A nanobody against a BON domain-containing protein

The target was a BON domain-containing protein from Armatimonadota, possibly a single domain of it, with this sequence: MASGDSAQTRMVQRELARRYIDTTMVDVRVMHGIVYVRGLLKHLRTHPEVDLEREADIIRKILRQKPGIREIIWEVGQPH

The starting binder was a nanobody (VHH) of 121 residues: QVQLVESGGGLVQAGGSLRLSCTASGYIFFIGYMAWYRQAPGKERELVAAIRNFGIIDYADSVKGRFTISRDNTKNTVSLQMDSLKPEDTAVYYCNAKDLDFSTLTPSDFWGQGTQVTVSS

The site comprised the target's helix residues Gln13 and Leu16, strand residues Val26, Asp27, Val28, Arg38 and Gly77, and loop residues Thr23, Thr24, Met25, Gly39 and Leu40. Numbering runs sequentially along each chain, not by an antibody scheme. All structures and outcomes here are computed predictions, and none was measured in an experiment.

At the start, the binder's CDR1 laid Phe30 on target Met25, Val26 and Asp27, and Tyr33 on target Thr24. In CDR2, Arg52 hydrogen-bonded to target Thr24, Asn53 bonded to the backbone of target Thr23, Thr24 and Val26, and Phe54 rested against target Gln13, Leu16, Thr23 and Val28. CDR3 met target Met25, Asp27, Arg38 and Gly39 through Lys98, Leu100, Phe102 and Leu105. Each design was built on, and compared with, the best so far, called the reference. All mutations were in the binder.

The first design, F29S in CDR1, was superior by the score. Neither phenylalanine nor serine held a steady contact with the target, and binder Asn53 lost its bond to the backbone of target Thr24, so the contacts did not explain the gain. Ser29 was carried forward.

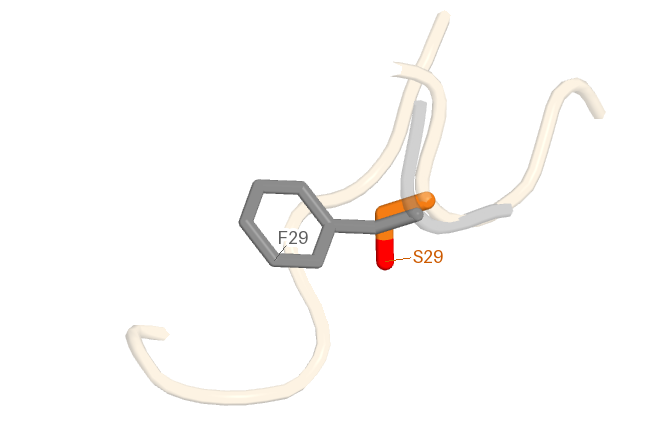
F29S, with no target residue near enough to draw; close-ups show the old side chain in gray, the new one in orange and target residues in blue. These views use one predicted model apiece and draw its polar contacts as dashes; the discussion ignores those that don't recur across predictions.

F30W, also in CDR1, was strongly disfavored by the calculation. Tryptophan covered target Met25, Val26 and Asp27 just as phenylalanine had, and binder Pro107 gained contact with target Leu40. The larger ring may have fitted less comfortably, although the contacts showed no clear cause. Phe30 stayed.

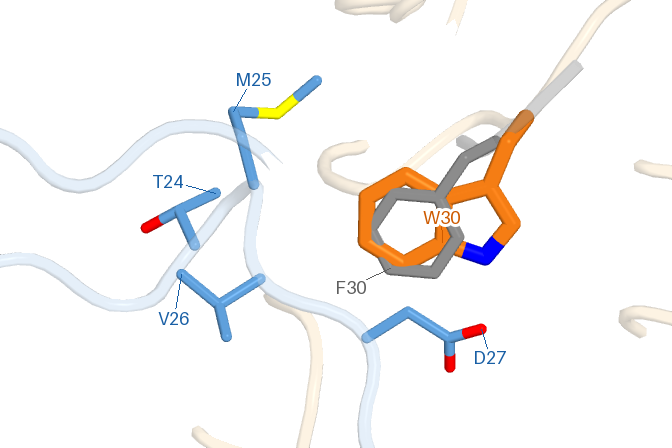
F30W beside target Thr24, Met25, Val26 and Asp27.

With L105Y in CDR3, predicted binding was reduced. Leucine had lain against target Gly39. Tyrosine kept that contact, reached target Gly77 and hydrogen-bonded to the backbone of target Glu75. A new hydrogen bond need not be a net gain, since both partners must give up bonds to water, and that may have mattered here. Leu105 was retained.

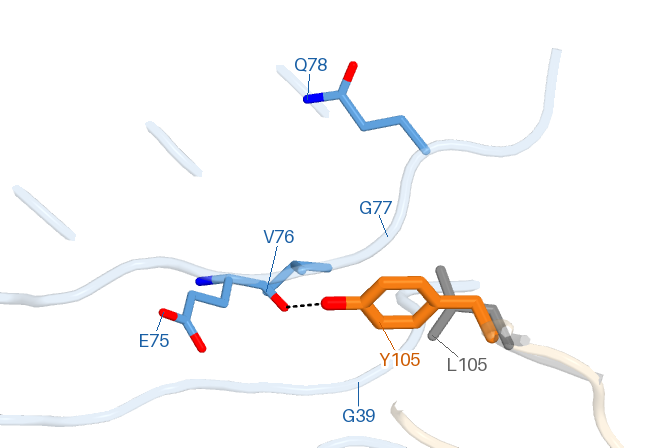
L105Y with target Gly39, Glu75 and Gly77 among the surrounding residues.

The next design combined Y33G in CDR1 with F54L in CDR2, and was far inferior by the score. In the reference, binder Tyr33 only grazed target Thr24, whereas Phe54 lay against target Gln13, Leu16, Thr23 and Val28. The variant could not be placed reliably on the target. Leucine may have filled that patch poorly, or glycine may have loosened CDR1, and the pair left this unresolved. Neither was kept.

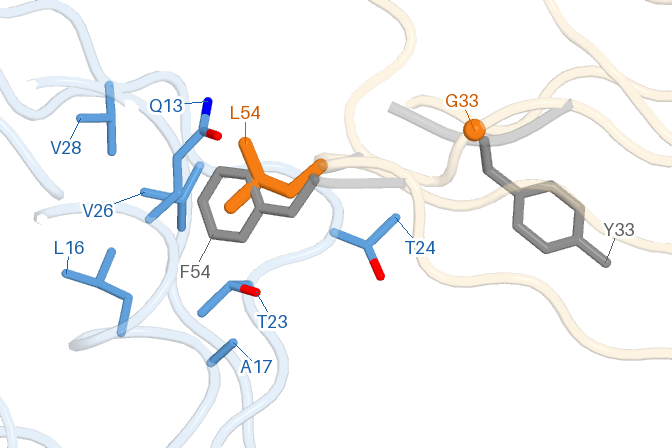
F54L and Y33G overlaid on the earlier pose, near target Gln13, Leu16, Thr23, Thr24 and Val28.

L105T was expected to hurt binding greatly. Binder Leu105 had packed against target Gly39, but with threonine no dependable binding arrangement emerged. Glycine has no side chain, so its neighbor packs directly on backbone. Since both the short, polar threonine and the bulky tyrosine fared worse, a medium aliphatic group seemed to suit this spot. The reference stood.

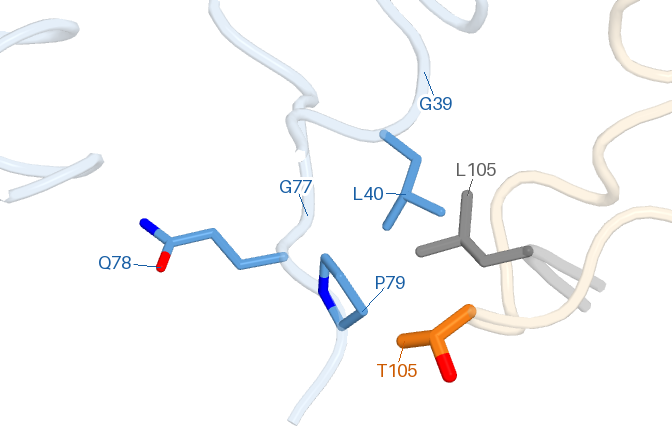
L105T near target Gly39, Leu40 and Gly77.

Pairing F54Q in CDR2 with L100I in CDR3 sharply reduced predicted binding. The model became too uncertain to assign contacts. Glutamine put a polar amide where a ring had met target Leu16 and Val28. Isoleucine moved the branch point of a side chain that had lain on target Met25, Gly39 and Leu40. Either could have spoiled the packing, and both were discarded.

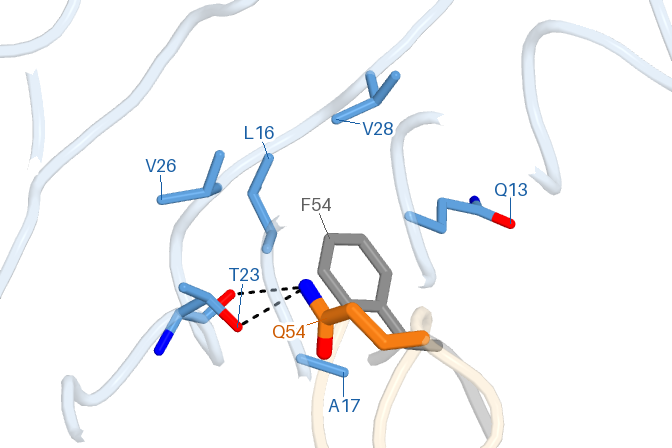
F54Q facing target Gln13, Leu16, Thr23 and Val28.

F102V in CDR3 was far inferior by the score. The binder's phenylalanine had spanned target Asp27, Arg38 and Gly39, and the valine variant found no convincing position on the target. Arginine offers a long carbon chain to pack against, which valine was perhaps too short to reach. Phe102 remained.

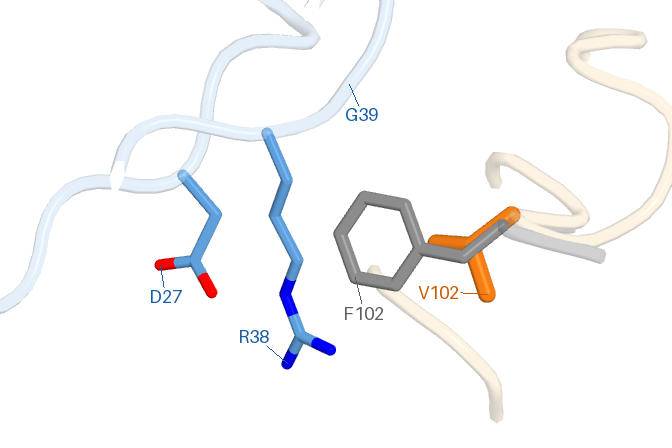
F102V overlaid on the earlier pose, beside target Asp27, Arg38 and Gly39.

G32Y in CDR1 improved predicted binding. Glycine had only brushed target Thr24 and Met25, while tyrosine packed against both. Binder Asn53 regained its bond to the backbone of target Thr24, although binder Leu105 left target Gly39. The ring probably filled vacant space over the threonine methyl and the methionine side chain. This design became the reference, carrying Ser29 and Tyr32.

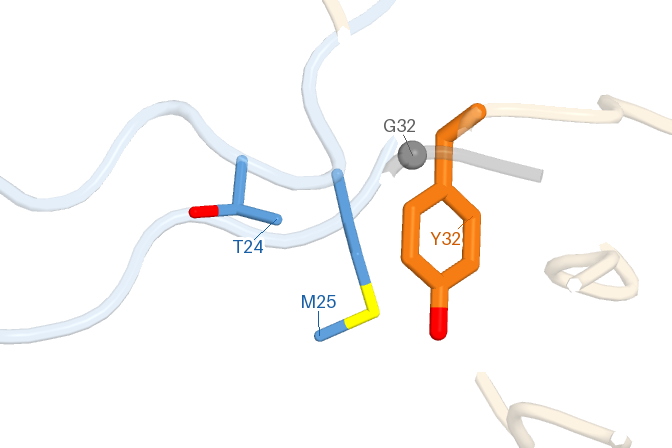
G32Y next to target Thr24 and Met25.

R52L in CDR2 together with L105R in CDR3 was heavily disfavored by the calculation. By then binder Arg52 had no lasting target contact, and Leu105 rested on target Gly77. The variant gave no trustworthy complex. A long, charged side chain at 105 may have been a poor substitute for leucine, but the loss of Arg52 could also have contributed. Both mutations were dropped.

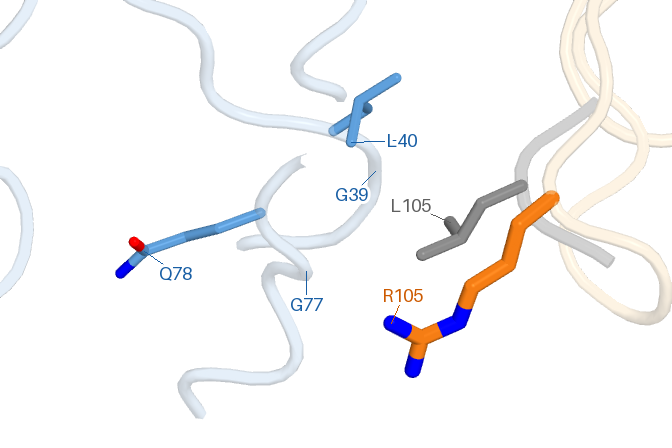
L105R overlaid on the earlier pose, near target Gly39, Leu40, Gly77 and Gln78.

F102L left predicted binding essentially unchanged. Leucine held on to target Arg38 but lost the ring's contacts with target Asp27 and Gly39. Meanwhile binder Leu105 picked up target Gly39 and Leu40, possibly compensating. Set beside valine, this suggested that position 102 needed enough nonpolar reach to meet Arg38, though not necessarily a ring. The reference kept Phe102.

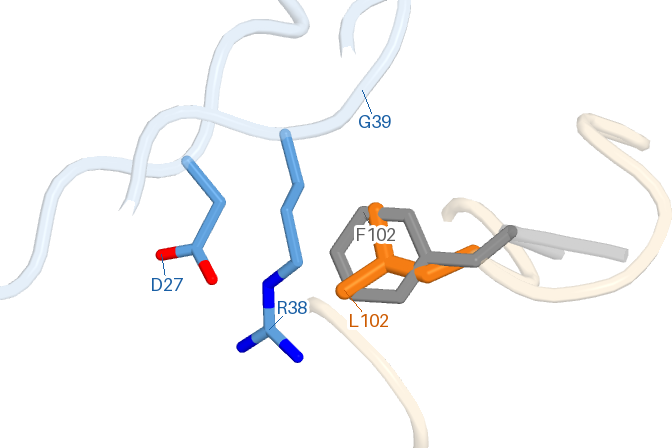
F102L beside target Asp27, Arg38 and Gly39.

Under F54N, predicted binding fell steeply. Asparagine made no steady contact where phenylalanine had covered target Gln13, Leu16, Thr23 and Val28. The binder shifted, and its Asn53 lost both its packing on target Thr24 and its bonds to the backbone of target Thr23 and Thr24. This single mutation suggested that the ring anchored CDR2 and held its neighbor in place for hydrogen bonding. Phe54 stayed.

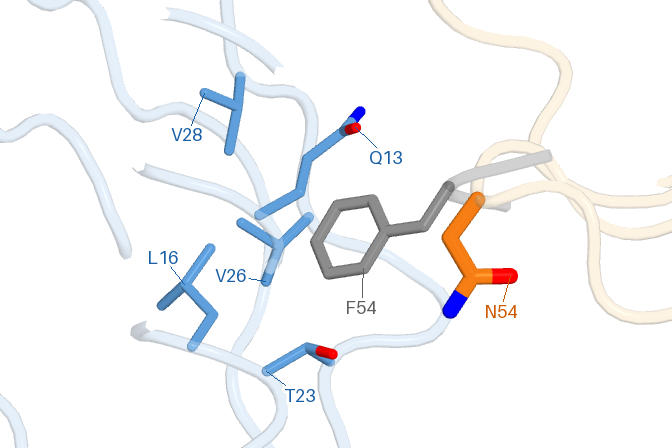
F54N with target Gln13, Leu16, Thr23, Val26 and Val28.

D109T in CDR3 was about level with the reference by the score. Neither aspartate nor threonine engaged the target steadily, so the negative charge there appeared to matter little. The mutation was not adopted.

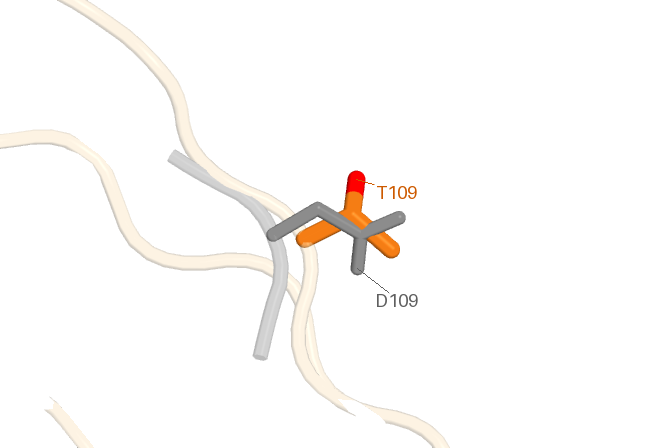
D109T, with no target residue within drawing distance.

The calculation strongly disfavored Y32N. Tyrosine had covered target Thr24 and Met25, and without it the complex could not be modelled with confidence. A small polar amide is a poor replacement for a ring against methionine. Yet glycine had supported a binding pose earlier, so lost packing was probably only part of the cause, and asparagine may have brought a penalty of its own. Tyr32 was retained.

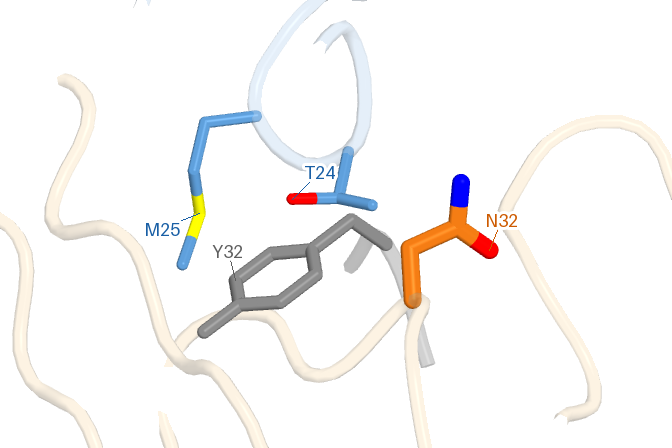
Y32N beside target Thr24 and Met25.

N53F in CDR2, combined with L105R, was expected to hurt binding severely. No reliable placement was found. Binder Asn53 had bonded to the backbone of target Thr23, Thr24 and Val26, which a phenylalanine side chain cannot do. However, arginine again displaced the leucine lying on target Gly77, so the loss could not be assigned to N53F alone. The reference was unchanged.

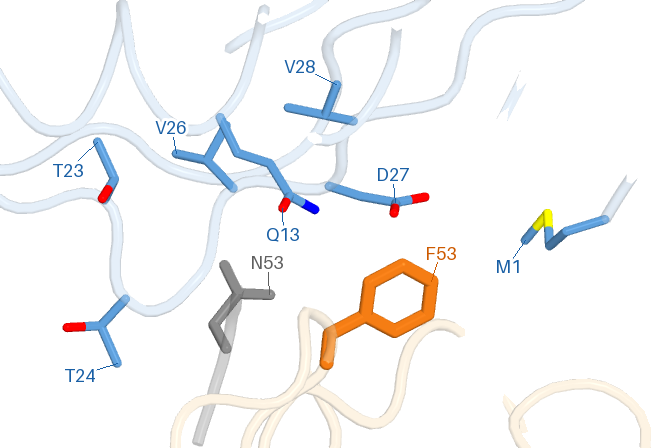
N53F overlaid on the earlier pose, near target Thr23, Thr24 and Val26.

D99Q with S103R, both in CDR3, was favored by the calculation. Neither position contacted the target steadily before or after, leaving the gain unexplained by contacts. The pair made the loop more positive and might have altered its shape or its longer-range electrostatics, but neither mutation was tried alone. Both joined Ser29 and Tyr32 in the new reference.

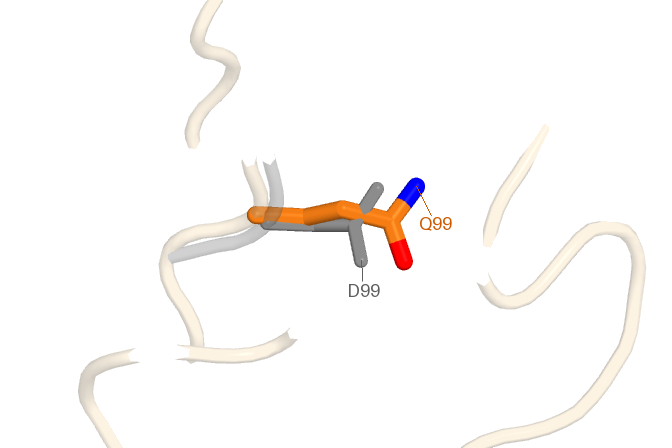
D99Q, with no target residue close enough to appear.

Y32F in CDR1 with F54D in CDR2 was inferior by the score. Phenylalanine at 32 preserved the packing on target Thr24 and Met25. Aspartate at 54 merely grazed target Gln13 and abandoned target Leu16, Thr23 and Val28. Binder Asn53 again lost its packing on target Thr24 and its backbone bonds to target Thr23 and Thr24. The resemblance to F54N pointed toward F54D as the likelier cause, without isolating it. Neither mutation was kept.

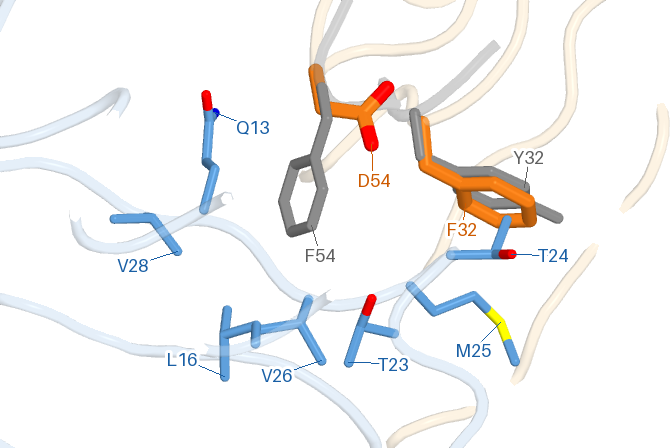
F54D and Y32F among target Gln13, Leu16, Thr23, Thr24, Met25 and Val28.

The best design overall carried F29S, G32Y, D99Q and S103R. It was far superior to the start by the score, and its interface was predicted with confidence. Its sequence was: QVQLVESGGGLVQAGGSLRLSCTASGYISFIYYMAWYRQAPGKERELVAAIRNFGIIDYADSVKGRFTISRDNTKNTVSLQMDSLKPEDTAVYYCNAKQLDFRTLTPSDFWGQGTQVTVSS

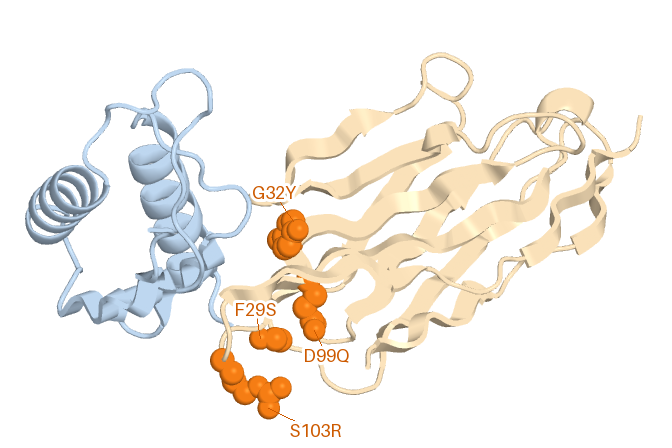
The final complex, with the target in pale blue, the binder in pale orange and side chains that differ from the start as orange spheres.

The predictions favored a binder that surrounded the target's stretch from Thr23 to Val28 with nonpolar surface while bonding to its backbone. On the binder, that meant phenylalanine at 54 against target Leu16 and Val28, phenylalanine at 30 along target Met25 to Asp27, and an aromatic ring at 32, with tyrosine the best supported, over target Thr24 and Met25. Asn53 supplied the backbone hydrogen bonds, though it was never changed alone. In CDR3, Leu100 and Pro107 also lay on target Met25, position 102 suited phenylalanine or leucine against target Arg38, and leucine was preferred at 105 despite its shifting contacts. Away from direct contact, Ser29 and the pair of Gln99 and Arg103 were favored for unclear reasons.

The calculations argued against small polar side chains at binder positions 32 and 54, tryptophan at 30, valine at 102, and threonine or tyrosine at 105. Arginine at 105 was also suspect, though tried only in pairs. Extra bulk was favored where it appeared to fill a gap, as at position 32, but not where it replaced a side chain that already packed against the target.